User: The target is a STAS/SEC14 domain-containing protein from Hymenobacter.

Target sequence: MPDSIDRSLLDLQYRPDLHILTARWLRDASLPELQQAHRALQATAQAHNAFHWLMDRRRFSPNPEIAQWVAHEWLPDIARTASSHLRLASLVSPELWHLISTQPDFQEATNTALNAQQPYSVRVFMDEGEAVRWLTSS

Starting nanobody, numbered sequentially along its chain: QVQLQESGGGLVQPGGSLRLSCAASGTTFSAGLLGWYRQAPGKERELVASIWDDGDALYAESVEGRFTISRDNVKNTLYLQMNSLKPEDTAMYYCRDFSTNSWGQGTQVTVSS

This is the structural model for those sequences.
């Protein structure tokens, strides 16, 4: 049975023309709510056999606890079970990028997720067209 | 042991240009993200530009259109071309390899009117 997704929190659409799963984060939420939404995103990606994700975080407020969980639990779990290499384009505001790249509470999680040696690829973008281009390139 | 080393800083008038370089000795840069940070007196360190191994780059709003980051993977060198310099660009500039969490010692840029 597919899990329900709180559409006030996460707008999730698969684009079969691009083979991209688009996840738009619409508000802040508690840690359990965010974790549940991430698990629903993962399950939806598996159902579509989708390995190229657009993660729109431009409305997202920084949260160190979810950042730590994403970098150390969620992404590694996806990579362990994925049948193909994940590409995750993180679409951010300039304010969000400044905080996650500079502030101590976020730096370790950011560095971990962006590390080129990971069995997945995360990149950061401020332009959706550039993000889509990276997700659709070989 | 192995260090990143910045060069190319100096004193320049407003509107001038400088080109910073960062070299890695004893090893190569990672295949991941590299960046230039700066820290002005009394301010927190900030990321001004970053670049992936294939040339995709991001800039802070305060420098976009004036600064250009580039990397030469053959020479194992990271660059920051700084044009139209302003007094607020005065800072110690550091290069960083995100994957190894390696930092240089910094190079001073001073833009004085």
């Amino acid at each position: 049975m597919p899990d329900s997704i709180d559409r006030s929190l996460l707008d999730l659409q698969y684009r079969p023309d691009l083979h991209i799963l688009t996840a738009r984060w619409l508000r802040d939420a508690s840690l359990p709510e965010l974790q549940q939404a991430h698990r629903a995103l993962q399950a939806t990606a598996q159902a579509h056999n989708a390995f190229h994700w657009l993660m729109d975080r431009r409305r997202f407020s920084p949260n160190p606890e979810i950042a730590q969980w994403v970098a150390h639990e969620w992404l590694p779990d996806i990579a362990r079970t994925a049948s193909s290499h994940l590409r995750l384009a993180s679409l951010v505001s300039p304010e969000l990028w400044h905080l996650i790249s500079t502030q101590p509470d976020f730096q370790e999680a950011t560095n971990t997720a962006l590390n080129a040696q990971q069995p997945y690829s995360v990149r950061v973008f401020m332009d959706e067209g550039e993000a889509v281009r990276w997700l659709t390139s070989s | 042991q192995v260090q990143l080393q910045e060069s190319g800083g100096g004193l320049v008038q407003p509107g001038g240009s400088l080109r910073l370089s960062c070299a890695a000795s004893g090893t190569t840069f990672s295949a991941g993200l590299l960046g230039w940070y700066r820290q002005a007196p009394g301010k927190e360190r900030e990321l001004v530009a970053s670049i992936w191994d294939d040339g995709d780059a991001l800039y802070a709003e305060s420098v976009e259109g004036r600064f250009t980051i580039s990397r030469d993977n053959v020479k194992n060198t990271l660059y920051l071309q700084m044009n139209s310099l302003k007094p607020e660009d005065t800072a110690m500039y550091y290069c960083r390899d995100f994957s190894t969490n390696s930092w240089g010692q910094g190079t001073q840029v001073t833009v004085s009117s």

Model: Every structure and effect on binding described here comes from computation, not experiment.

User: What does A31S/F98W, in the binder's CDR1 and CDR3, do?

Model: Predicted binding is greatly reduced. Binder A31 originally grazes target A116, and binder F98 grazes target N111. The new design has no reliable pose, so neither replacement can be singled out. The starting sequence remains the template, the best design so far.

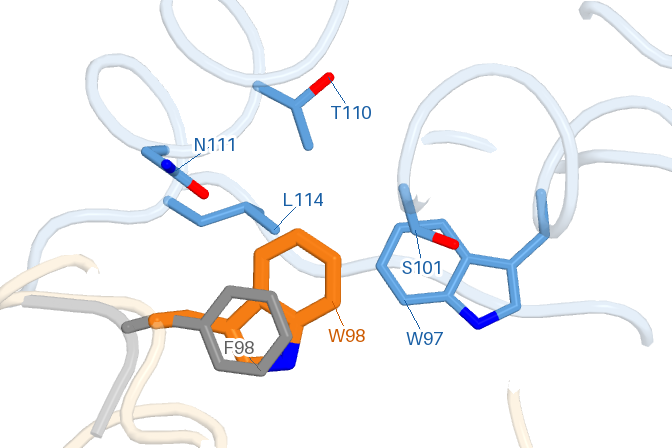
F98W near target W97, S101, N111 and L114, with the old side chain gray, the new one orange and target residues blue. Throughout, dashed lines are the polar contacts of just the one model drawn; the description keeps to bonds found in a majority of the models.

User: And W52Y/S99Y, in CDR2 and CDR3?

Model: The modelled interface deteriorates. Binder W52 lies against target L114 and R123, while binder S99 hydrogen-bonds to target N115 and the backbone of A116. The design cannot be placed confidently, and either tyrosine might disturb that fit.

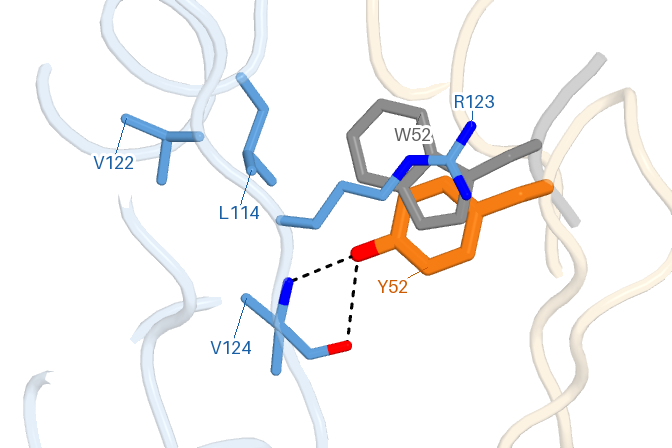
W52Y beside target L114, V122, R123 and V124.

User: What about A31D/R96Y, in CDR1 and CDR3?

Model: Predicted binding is improved, and both replacements enter the template. Binder R96 only skims target S101, Q107 and N111, whereas Y96 rests against N111 and hydrogen-bonds to it. Binder D31, like alanine, hardly reaches target A116. Tyrosine's ring and hydroxyl look the likelier cause, though the pair does not isolate them.

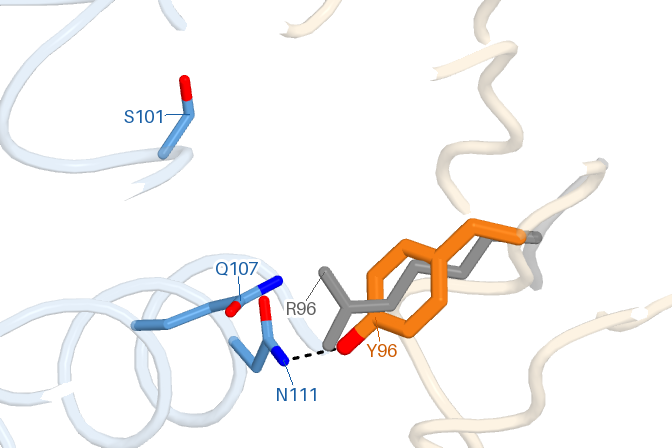
R96Y with target S101, Q107 and N111.

User: How does S99Y fare alone?

Model: The modelled interface deteriorates sharply. Binder S99 nestles against target N115 and bonds to the A116 backbone, but with tyrosine no dependable pose emerges. The ring is probably too bulky for this spot on the target's loop.

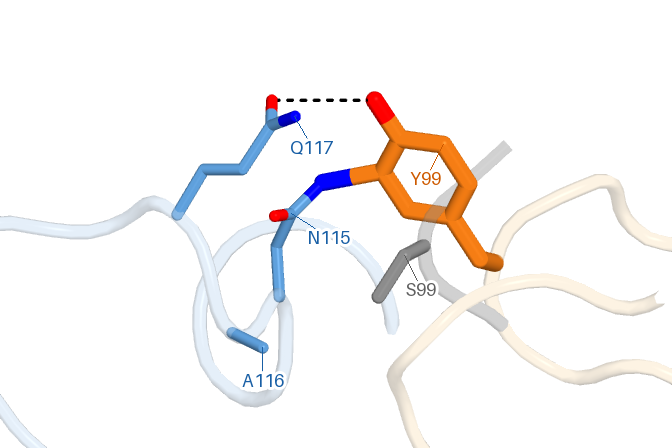
S99Y beside target N115, A116 and Q117.

User: What happens with D56Q in CDR2?

Model: Predicted binding is greatly improved, making this the template. Binder D56, salt-bridged to target R123 at the start, has only a marginal contact with it by now. Q56 hydrogen-bonds to the backbone of target V124 and lies against F125, while binder L58 trades target M126 for F125. Glutamine is longer and can donate a hydrogen bond, which plausibly suits this strand.

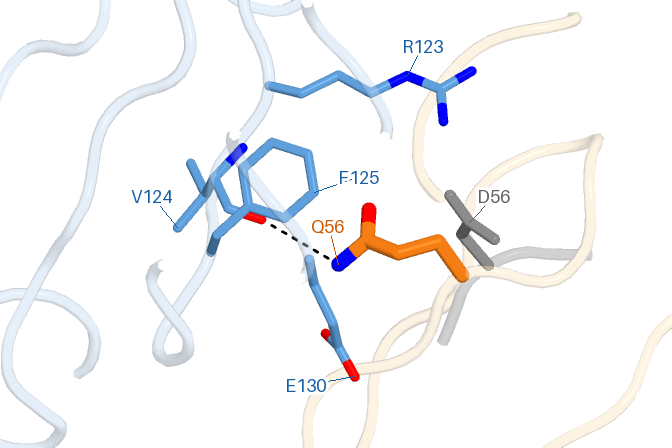
D56Q with target R123, V124, F125 and E130.

User: And D31W in CDR1?

Model: Predicted binding is strongly reduced. Binder D31 brushes target A116, but tryptophan finds no lasting contact. Binder L58 also loses target F125, and binder S99 loses its packing against N115 and its bond to A116. The large ring may shift the binder's seating.

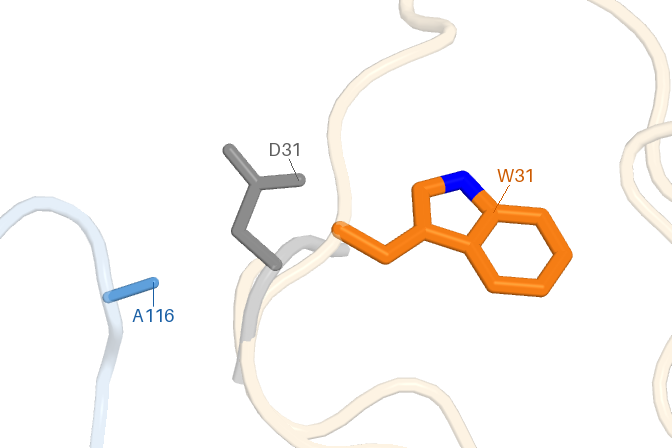
D31W near target A116.

User: What does S99A do?

Model: It reduces predicted binding. Binder A99 keeps the hydrogen bond from its own backbone to target N115, but loses the packing there and the bond to A116. That suggests serine's hydroxyl does useful work.

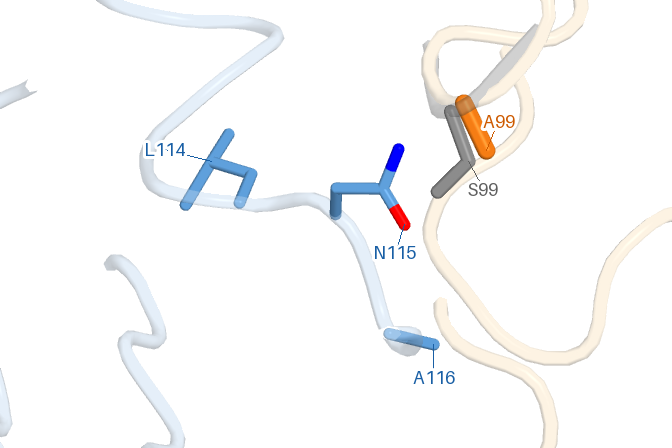
S99A with target L114, N115 and A116.

User: How about F98I in CDR3?

Model: The modelled interface deteriorates markedly. Binder F98 lightly touches target W97, N111 and L114. Isoleucine sits more firmly against the latter two, yet neighbouring binder S99 stops packing against target N115. Branching close to the backbone may unsettle the loop.

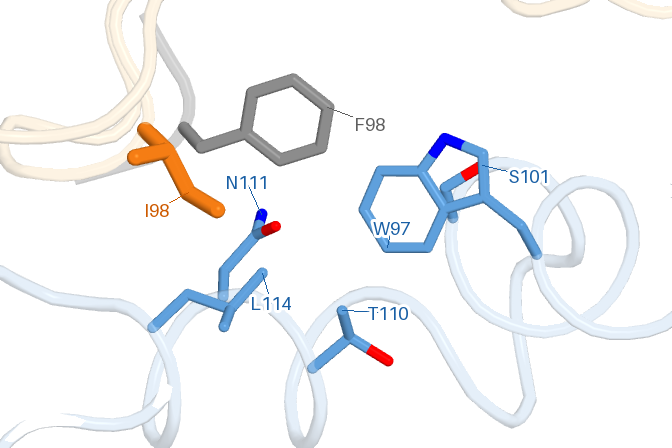
F98I among target W97, S101, T110, N111 and L114.

User: And F98L?

Model: Predicted binding is reduced. Leucine also settles against target N111 and L114, while binder S99 loses both its N115 packing and its A116 bond. Phenylalanine may help position its neighbour despite its own faint contacts.

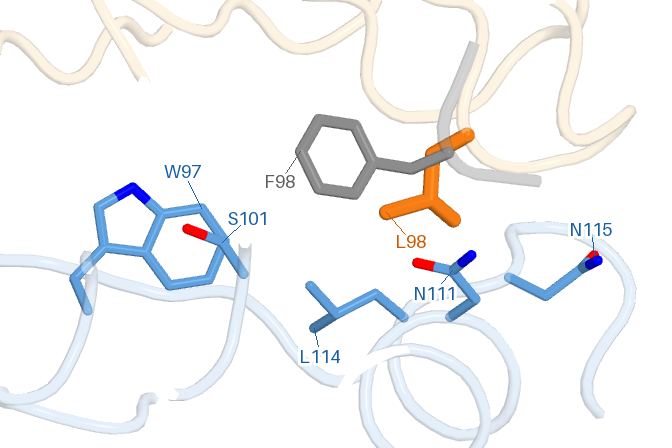
F98L among target W97, S101, N111, L114 and N115.

User: What comes of D31N/Y96R?

Model: The modelled interface deteriorates. Binder N31 still grazes target A116, and R96 hydrogen-bonds to target N111 as tyrosine does. The contacts leave the difference unexplained, and the template keeps D31 and Y96.

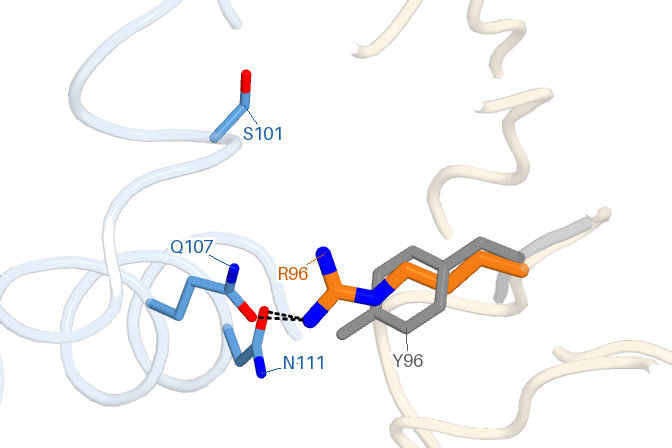
Y96R with target S101, Q107 and N111.

User: What about L33D in CDR1?

Model: Predicted binding is severely reduced. Binder L33 rests on W97 in a target helix, and the aspartate design has no convincing pose. A charge there probably removes hydrophobic packing and is costly to bury.

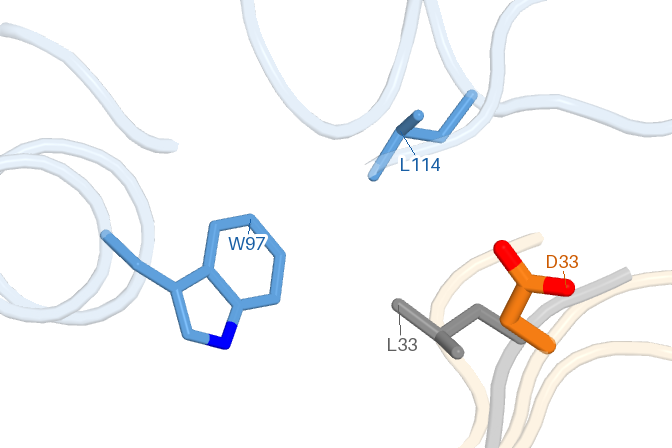
L33D, overlaid on the template's pose, with target W97 and L114.

User: And S99D?

Model: The modelled interface improves, so D99 joins the template. It keeps serine's packing against target N115 and the hydrogen bonds to N115 and A116. The contacts alone do not explain the gain, though a short carboxylate might accept a backbone hydrogen bond better than a hydroxyl.

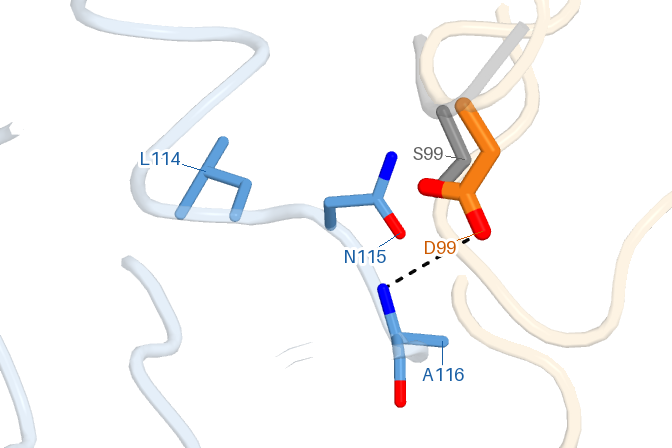
S99D with target L114, N115 and A116.

User: How does F98L/D99E fare?

Model: Predicted binding is much reduced. Binder L98 presses against target N111 and L114, where phenylalanine only skims Q107 and N111. Binder E99 keeps its backbone bond to target N115 but exchanges the N115 packing and A116 bond for packing and a hydrogen bond with Q117. Glutamate may overreach, but F98L is already unfavourable on an earlier template, so both could contribute.

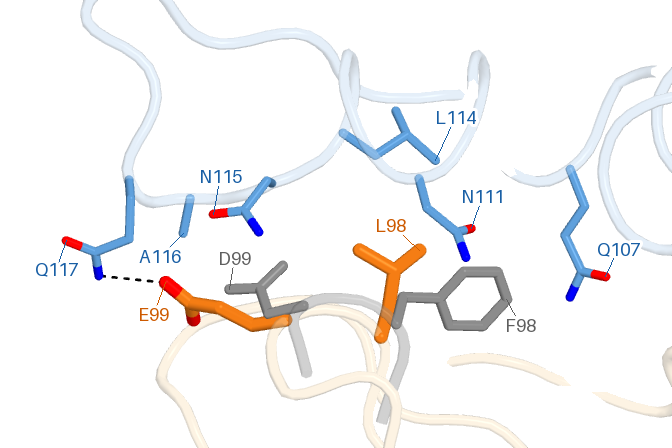
F98L/D99E with target Q107, N111, L114, N115, A116 and Q117.

User: What does F98W do by itself?

Model: The modelled interface deteriorates. Tryptophan turns phenylalanine's light touches into packing against target N111 and L114, plus a hydrogen bond to N111. Binder Y37 gains a bond to target Q107, and binder D99 gains packing against A116. These additions do not account for the result, which shows that more contacts need not mean better predicted binding.

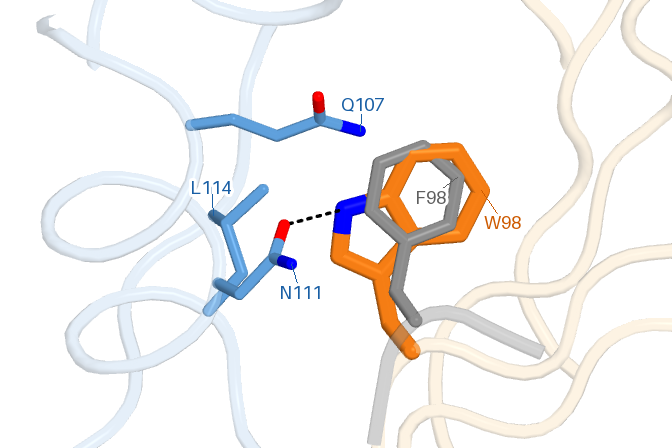
F98W with target Q107, N111 and L114.

User: And D99K?

Model: Predicted binding is drastically reduced. Binder D99 fits against target N115 and A116, whereas the lysine design cannot be placed reliably. Its length, its positive charge or both may be responsible.

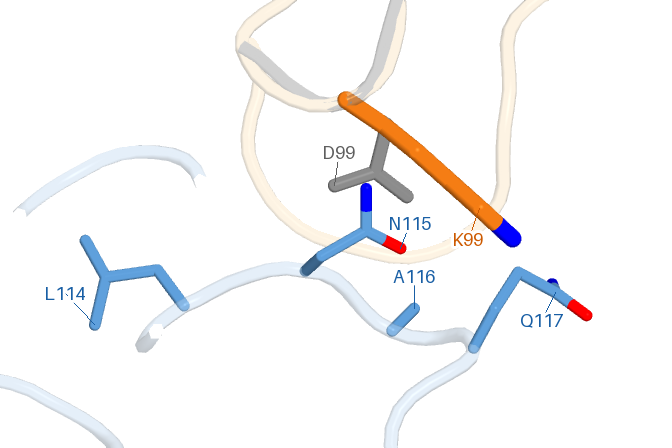
D99K, overlaid on the template's pose, with target L114, N115, A116 and Q117.

User: What about D54V/L58F in CDR2?

Model: The modelled interface deteriorates steeply. In the template, binder D54 forms a salt bridge with target R123, and binder L58 fits against target W97, V124 and F125. Valine cannot make that bridge and phenylalanine may crowd the patch, but the design has no trustworthy pose and the two effects cannot be separated.

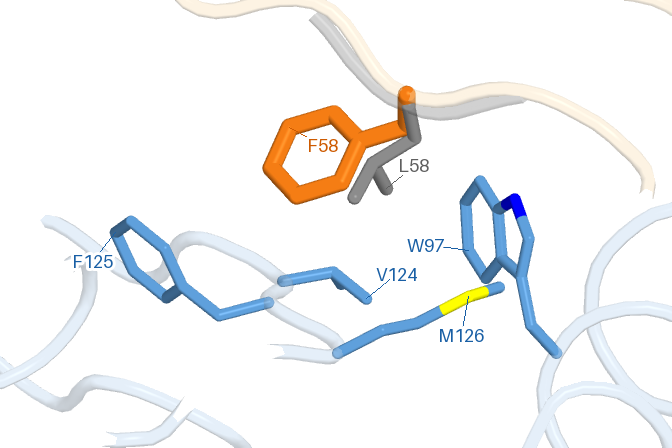
L58F, overlaid on the template's pose, with target W97, V124, F125 and M126.

User: And F98Q?

Model: Predicted binding is reduced. Glutamine lies against target N111, which phenylalanine merely brushes, so the contacts offer no clear reason. Phenylalanine's size and shape may support the binder's CDR3 better than any alternative tried.

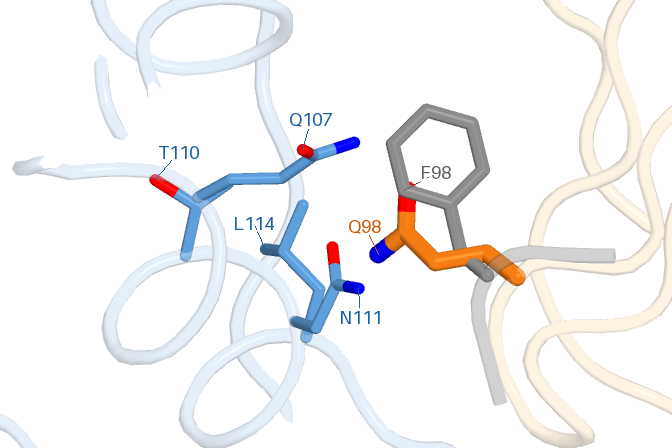
F98Q with target Q107, T110, N111 and L114.

User: Which design is best overall?

Model: The one carrying A31D/D56Q/R96Y/S99D. Its predicted binding is greatly improved over the start, and its interface is modelled with confidence.

Final sequence: QVQLQESGGGLVQPGGSLRLSCAASGTTFSDGLLGWYRQAPGKERELVASIWDDGQALYAESVEGRFTISRDNVKNTLYLQMNSLKPEDTAMYYCYDFDTNSWGQGTQVTVSS

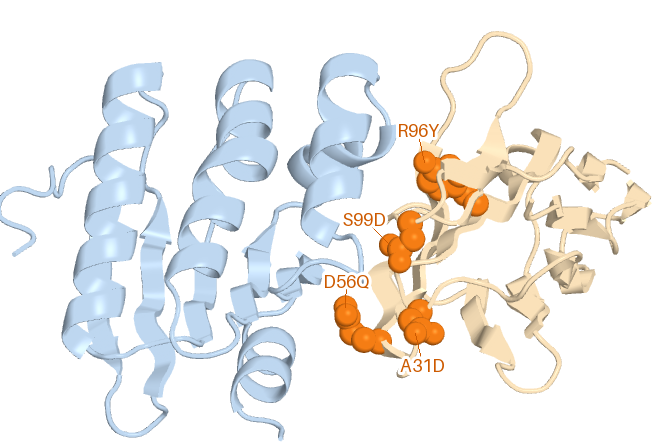
The final complex, with the target pale blue, the binder pale orange and side chains that differ from the start as orange spheres.

User: What does this target want from a binder?

Model: The predictions favor hydrophobic side chains around target W97, supplied by binder L33, L47 and L58. Binder W52 covers target L114 and R123, and acidic binder D53 and D54 pair with that arginine. In the framework, binder Y37 bonds to the backbone of target S101, and binder E61 rests on target P94. Of these positions, only 33 is tested alone.

They also favor polar groups with suitable reach: glutamine at binder 56 for the target's V124 backbone and F125, a short side chain at 99, preferably aspartate, for target N115 and A116, and tyrosine at 96 for target N111, supported only in combination with D31. Binder 98 does best as phenylalanine.

The predictions argue against aspartate at binder 33, tryptophan at 31, and long, bulky or nonpolar side chains at 99, and against replacing F98 merely to add contacts.